Mutations in a minibinder against a bacterial DUF1579 protein

The target was a bacterial DUF1579 domain-containing protein. Its site consisted of several strands and their adjoining loops, approached by a helical minibinder of 65 residues. All structures and binding effects described here were computed, not measured.

Target sequence: MTTNRMSRLEVFIGTWNTTGEVLETEDAPATTLSATDTYRWLPGRHFMLHDVDARFGQSPTRSMEIVGYDRASRKYVARSYDDQGGTEMLEVALRGKNWTITGDVVRFKGKFSADNNQLTGLWELKGKKVGWQPWIKLRLERA

Starting binder sequence: MTREEVVELARRLAERYEGAEELLRRVEEARSDEELLEAIRTAPPPSGFYFRTLVRPEVLEEFLR

This is the structural model for those sequences.
């Protein structure tokens, strides 16, 4: 009997071609983005490594994210490390086809296609005067 | 983009979204172009990341040279 909650995330494993858009706001026009998103197991399959190789317009961005299951809180946790020395810790969840990422001031809501070869979703930022505001729209296609 | 425009954009971001207060503080406190670029590059996510999509430090660096 397996107790490895991480095995539920097998759907991610592999390489994805990502397209998307940083949405227009009153402060800035829309900007395109593209990325290669690669997910692999670390040894032991207790952690999933997510390697981000992205461009926002012409600006490259590299980051890595490690996803694990925290038994004490009974939650999946993603820890990210960006190319500017920034870090973030976010809760993630997969419920059916629904993939969510949740932080204090940022969230992602997405859905896998029926064949698990596409993930489409929306990043949002928490507004001070209103609720969650659309930020980045993404589509991941399995390579 | 001028330094004043960068500061004003950070102010608008902090007024609109949660979690941009440290970004704003660092941008306002910068005393040189080098300090300003460092403040932008190292601002913590998610506000720092969003801000960098609006103000690209490699592009700003060209303007400030």
């Amino acid at each position: 009997m397996t107790t490895n909650r991480m095995s539920r995330l097998e759907v991610f494993i592999g390489t994805w071609n990502t397209t998307g858009e940083v949405l227009e706001t009153e402060d800035a026009p829309a900007t395109t983005l593209s990325a290669t998103d690669t997910y692999r197991w670390l040894p032991g399959r207790h952690f999933m490594l997510h390697d981000v190789d992205a461009r926002f317009g012409q600006s490259p961005t590299r980051s890595m994210e490690i996803v694990g299951y925290d038994r004490a809180s009974r939650k999946y946790v993603a820890r990210s490390y960006d190319d500017q020395g920034g870090t973030e810790m976010l809760e993630v969840a997969l419920r059916g086809k629904n993939w969510t990422i949740t932080g204090d001031v940022v969230r992602f809501k997405g859905k896998f296609s029926a064949d698990n070869n596409q993930l489409t979703g929306l990043w949002e930022l928490k507004g001070k005067k209103v609720g969650w505001q659309p930020w980045i729209k993404l589509r991941l296609e399995r390579a | 983009m001028t330094r004043e425009e960068v500061v004003e954009l950070a102010r608008r971001l902090a007024e609109r979204y949660e979690g941009a207060e440290e970004l704003l503080r660092r941008v306002e406190e910068a005393r040189s172009d080098e300090e300003l670029l460092e403040a932008i590059r190292t601002a913590p996510p998610p506000s720092g990341f969003y801000f960098r999509t609006l103000v690209r430090p490699e592009v700003l660096e060209e303007f400030l040279r």

At the outset, binder Arg12 and Arg16 formed salt bridges with target Asp27 and Glu26. The binder backbone around the Tyr17–Glu18 loop hydrogen-bonded to target Lys126 and Lys128, while helix 4 lay against target Phe56, Leu125 and Trp135. Each mutant was compared with the template, the best design up to that point.

L13M+P45G was a better predicted binder than the starting design and became the template. Position 13, in helix 1, made no lasting contact with either side chain. Gly45, just before helix 4, gave up most of the proline's packing on target Glu88, and binder Pro46 gained target Trp135. A more flexible loop may have let the helix settle, although binder Leu9 and Arg52 lost contacts with target Asp27 and Asp82.

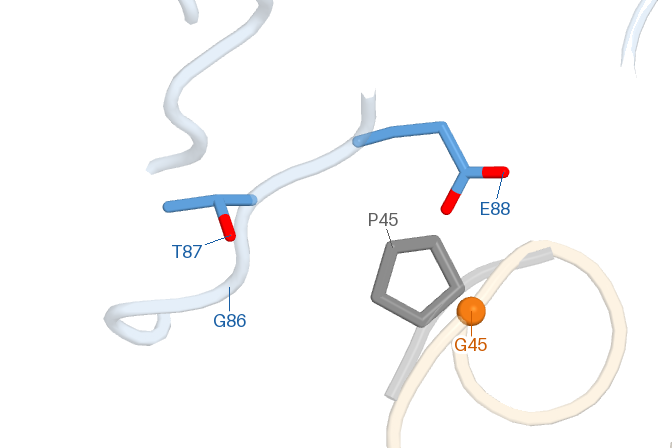
P45G near target Gly86, Thr87 and Glu88, with the old side chain in gray, the new in orange and target residues in blue. Here and below, any dashes link polar atoms that lie close in one sampled model; a bond that most other predictions lack is treated as absent in the text.

S47V+Y50A+T53I+F63L was predicted to be advantageous and was carried forward. In helix 4, Ala50 kept target Trp135 but relinquished the tyrosine's contacts with Val22 and Leu125. Ile53 added target Val22 to Phe56, and binder Phe49 gained target Thr61. Positions 47 and 63 had no persistent contacts. Isoleucine plausibly suited this nonpolar patch better than threonine, but its contribution was not isolated.

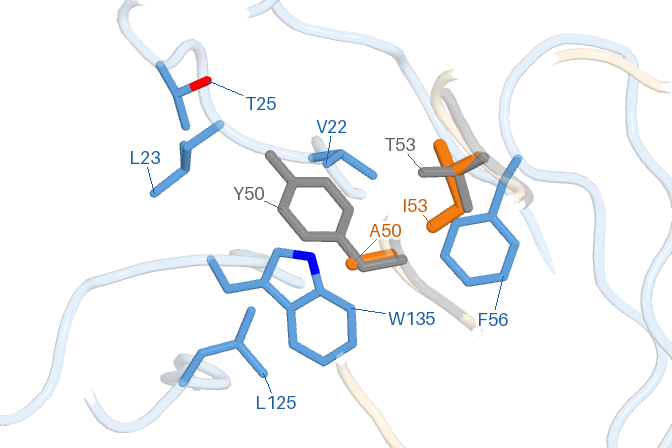
Y50A and T53I with target Val22, Phe56, Leu125 and Trp135.

R16K+F49S gave a poorer predicted binder. Lys16, in helix 1, kept the backbone hydrogen bond to target Lys128 but lost the arginine's salt bridges to Glu26 and Asp27, so positive charge alone did not preserve them. Ser49 retained target Trp135 but no longer reached Phe56 or Thr61.

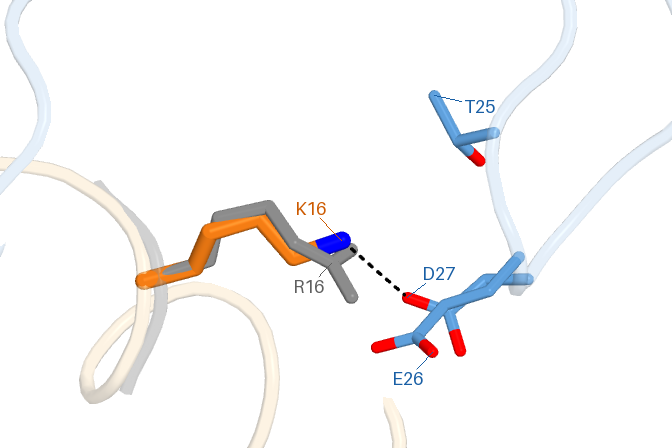
R16K beside target Thr25, Glu26 and Asp27.

Y17D+G19L+R41Q+A50S was predicted to be severely damaging. No reliable complex emerged, leaving the new contacts unknown. In the template, Tyr17 had rested on target Leu125 and Gln133, and Ala50 on Trp135, while Gly19 and Arg41 only grazed the target. Replacing the ring with a carboxylate, or crowding the loop at the glycine, could have disrupted docking.

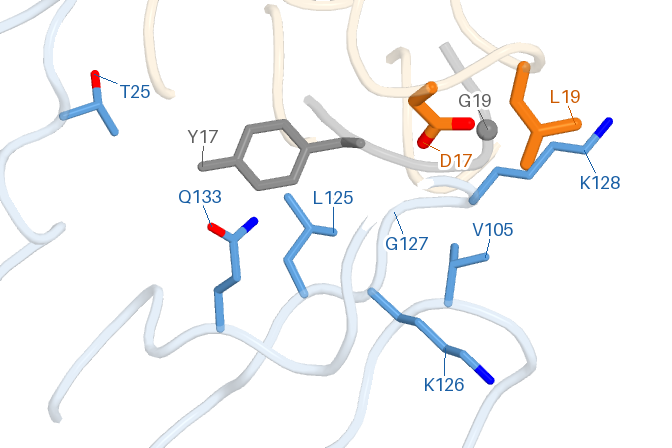
Y17D and G19L with target Val105, Leu125, Lys126 and Gln133.

L9F+I53D was a much poorer predicted binder. Phe9, in helix 1, lay against target Asp27 as leucine had. Asp53 stayed beside target Phe56 but lost Val22, and the cost of placing a charge in these nonpolar surroundings was a likely contributor.

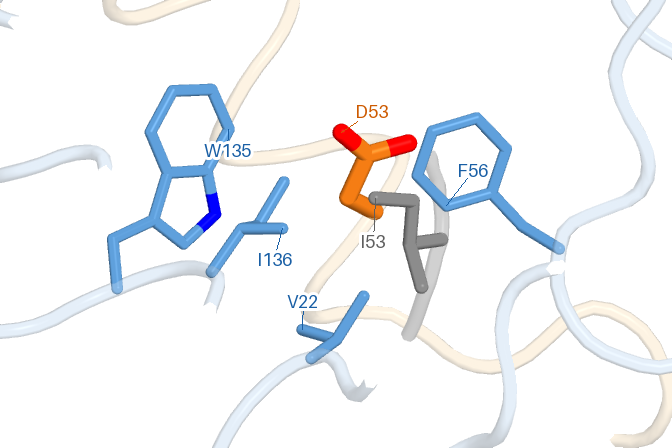
I53D near target Val22, Phe56 and Trp135.

F49K+A50Y was predicted to be tolerated, with no clear gain, and the template was retained. Lys49 lost the phenylalanine's contacts with target Phe56, Thr61 and Trp135. Tyr50 covered target Val22, Leu125 and Trp135, and binder Pro46 regained Trp135. One aromatic ring may have compensated for the other.

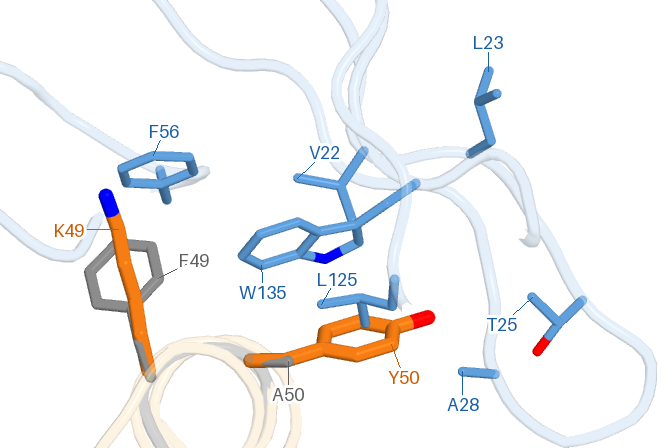
F49K and A50Y with target Val22, Phe56, Leu125 and Trp135.

Predicted binding was poorer with L9Q+Y17F. Phe17 preserved the tyrosine's packing on target Leu125 and Gln133, whereas Gln9 largely withdrew from Asp27. Binder Arg12 also lost its packing on Asp27, and Arg16 lost both salt bridges, suggesting a looser fit of helix 1 against the acidic loop.

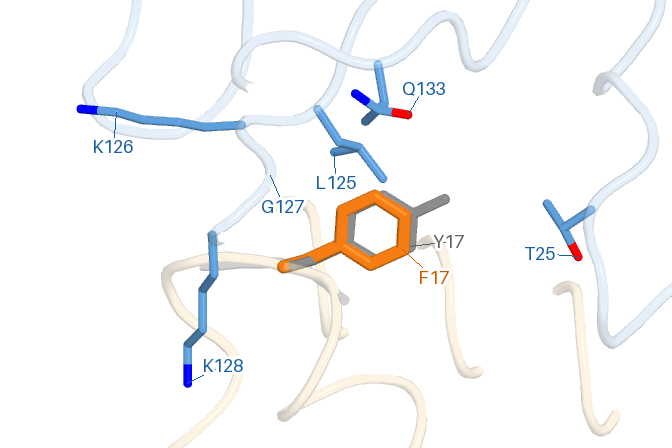
Y17F beside target Leu125, Lys128 and Gln133.

E18P+A39F was predicted to be highly damaging and yielded no dependable binding geometry. Glu18 had packed against target Val105, Lys126 and Lys128, with a backbone hydrogen bond to Lys126. Proline lacks an amide hydrogen and could have broken that pairing, though added bulk at position 39 in helix 3, previously clear of the target, might also have disturbed the fold.

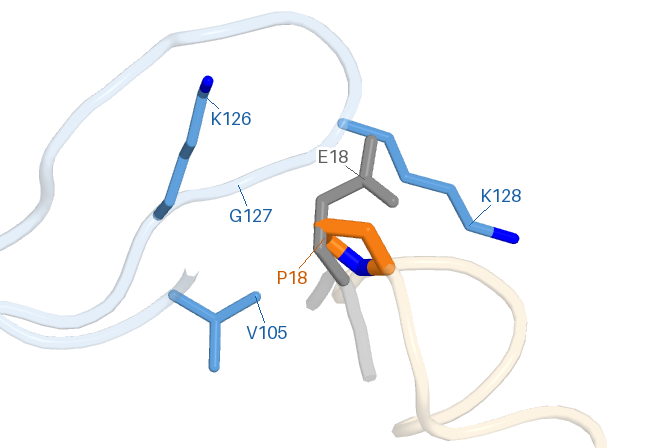
E18P with target Val105, Lys126 and Lys128.

A14S+R16K+E18N+F49V produced a far poorer predicted binder. Ser14, Lys16 and Asn18 all maintained their backbone hydrogen bonds, but side-chain contacts thinned. Lys16 lost the bridges to target Glu26 and Asp27, Asn18 lost the glutamate's packing, and Val49 lost target Thr61. Backbone pairing appeared insufficient, even with a new bond from binder Gly45 to target Asp82.

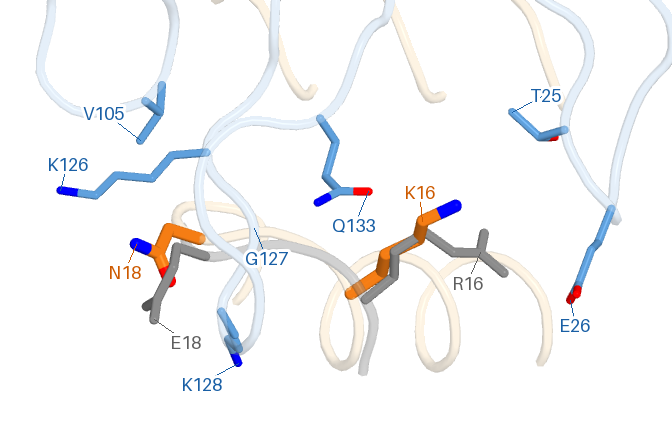
R16K and E18N with target Glu26, Val105, Lys126 and Lys128.

E18D+R41H was predicted to be damaging. Asp18 kept the charge, the backbone bond and the contacts with target Lys126 and Lys128, but fell short of Val105, hinting that length mattered. His41, in helix 3, brushed target Gln84 as arginine had, and binder Arg12 lost its packing on target Asp27.

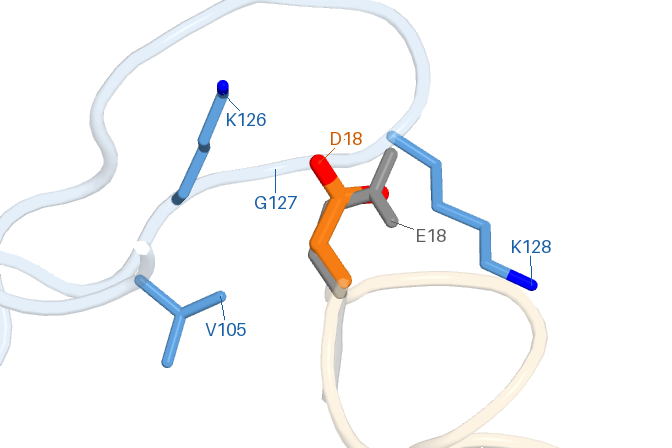
E18D near target Val105, Lys126 and Lys128.

R12K+F49N+I53L+R56L was a markedly poorer predicted binder. Lys12 failed to keep the arginine's salt bridges to target Glu26 and Asp27, and Asn49 held only Trp135. Leu53 reproduced the isoleucine's contacts, while Leu56 lost a marginal approach to target Gln58 and Ser59. The losses at positions 12 and 49 were the more evident explanation.

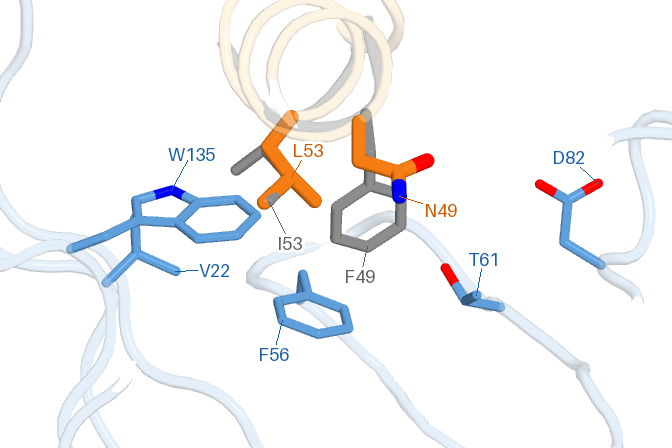
F49N and I53L with target Val22, Phe56, Thr61 and Trp135.

L23F+A50Y left predicted binding essentially unchanged and was not adopted. Binder position 23, in helix 2, remained off the interface. Tyr50 again reached target Val22 and Leu125, and binder Pro46 gained Leu125 and Trp135, but Ile53 lost Val22. The larger ring brought no apparent net benefit.

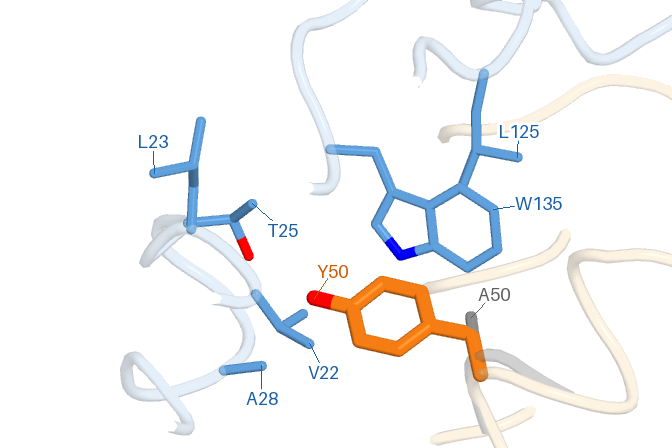
A50Y with target Val22, Leu125 and Trp135.

V6A+L23M+L54I was a better predicted binder and replaced the template. Positions 6 and 23 made no sustained target contact, and Ile54 in helix 4 touched target Ala28 as leucine had. Binder Pro46 gained target Trp135, while Arg12 and Ile53 lost packing on Asp27 and Val22. These contacts did not explain the gain, which may have reflected packing within the binder.

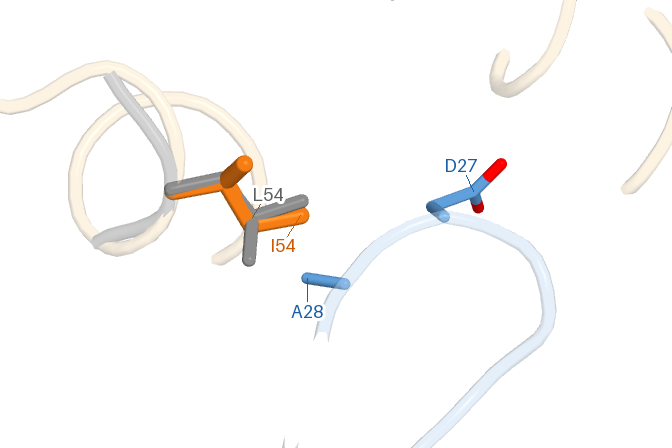
L54I beside target Asp27 and Ala28.

L9K+E18N+I53T was predicted to be strongly damaging. Lys9 exchanged packing on target Asp27 for a hydrogen bond to its backbone. Asn18 kept its backbone bond but lost packing on target Val105 and Lys126. Thr53 touched target Val22 instead of Phe56, and binder Pro46 shifted from target Trp135 to Glu88. The new polar bond probably could not offset the lost packing.

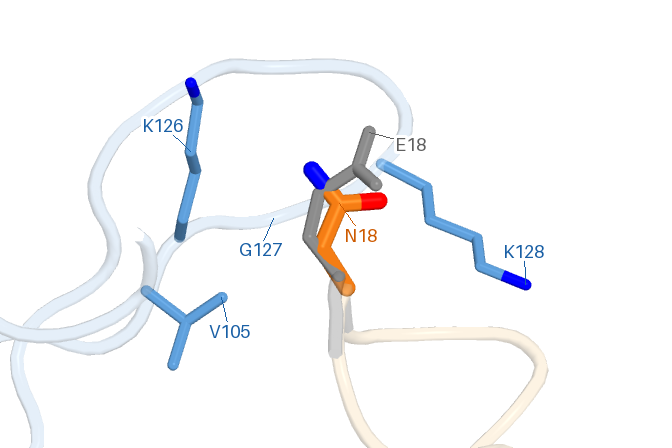
E18N with target Val105, Lys126 and Lys128.

A50R+E58S yielded a poorer predicted binder. Arg50 stayed on target Trp135 and added a hydrogen bond to Thr25, while Ser58 in helix 5 lost the glutamate's bond to target Ser59. Either that loss or a charge beside the nonpolar patch could have been responsible.

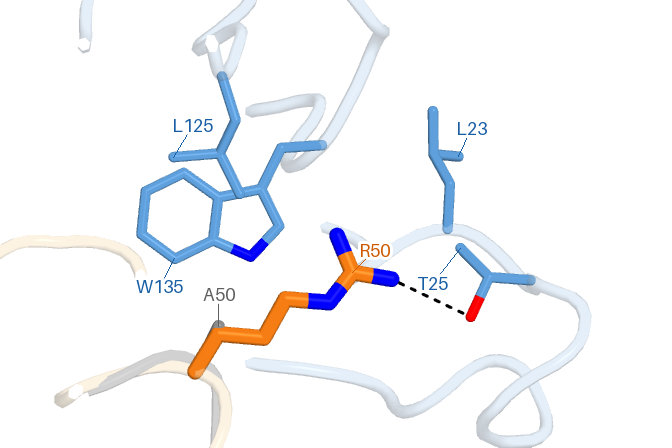
A50R near target Thr25, Leu125 and Trp135.

L9F+M13Y+G19H was predicted to be very damaging, and no credible complex was obtained. Leu9 had rested on target Asp27, Met13 had skimmed it, and Gly19 had lain just by Val105. Each replacement was bulkier, so crowding in helix 1 or the following loop was a possible cause.

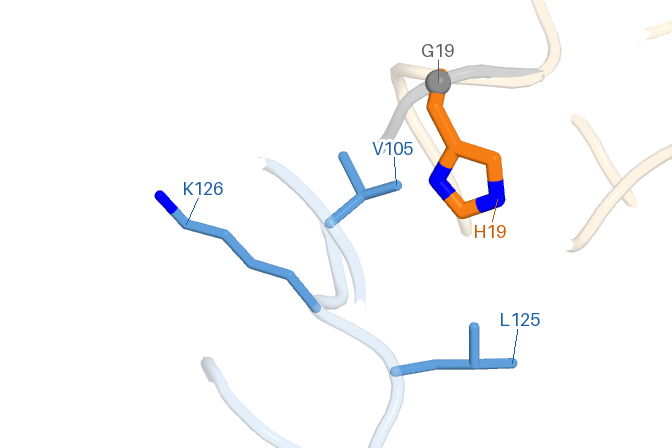
G19H with target Val105, Leu125 and Lys126.

R41L+I53R was a substantially poorer predicted binder. Leu41 remained at the fringe of target Gln84. Arg53 kept target Phe56 and added a hydrogen bond to Thr61, but binder Glu58 lost its bond to target Ser59. As with aspartate, a charge at position 53 seemed ill suited to the patch.

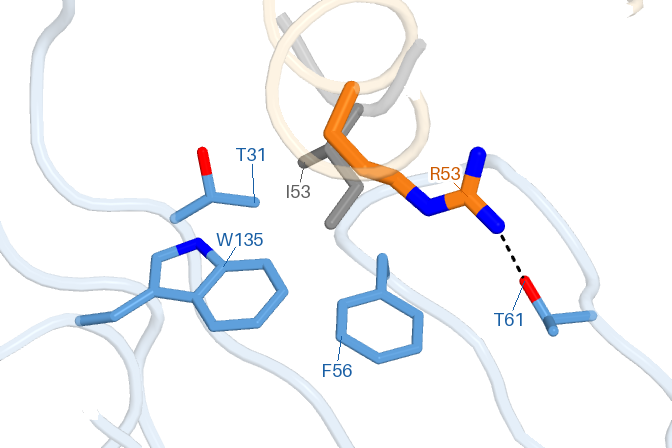
I53R with target Thr31, Phe56, Thr61 and Trp135.

The best design overall combined L13M+P45G, S47V+Y50A+T53I+F63L and V6A+L23M+L54I. It was a far better predicted binder than the start, with a confidently modelled interface.

Final binder sequence: MTREEAVELARRMAERYEGAEEMLRRVEEARSDEELLEAIRTAPGPVGFAFRIIVRPEVLEELLR

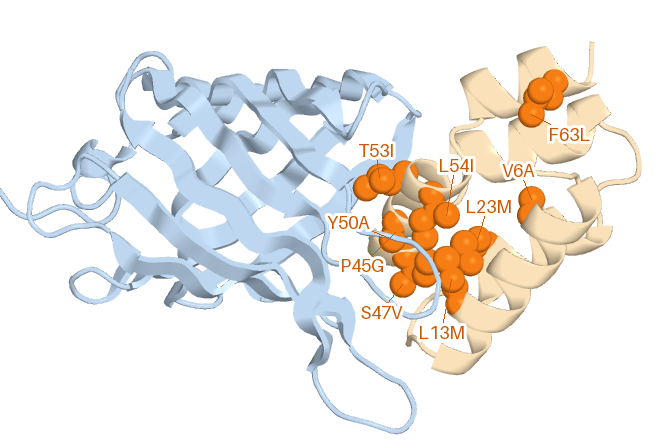
The final complex, with the target in pale blue, the binder in pale orange and side chains that differ from the start as orange spheres.

Taken together, and with the caveat that no mutation was tried alone, the predictions favored a binder that gripped the target's loops and covered its nonpolar patch. At target Glu26 and Asp27, they favored binder Arg12 and Arg16 over lysines, supported by Leu9. At target Leu125 to Lys128, they favored backbone pairing through binder positions 14, 16 and 18, an aromatic ring at 17, a glutamate at 18 long enough to reach target Val105, and glycine at 19.

Over target Phe56 and Trp135, the preferred arrangement was binder Pro46, Phe49 and an aliphatic residue such as Ile53. Position 50 accepted alanine or tyrosine, and loss of Phe49 was tolerated only alongside Tyr50. Binder Glu58 added a peripheral hydrogen bond to target Ser59. The predictions argued against charge at 53, proline or shorter side chains at 18, bulk at 19, and trading nonpolar packing for an isolated hydrogen bond.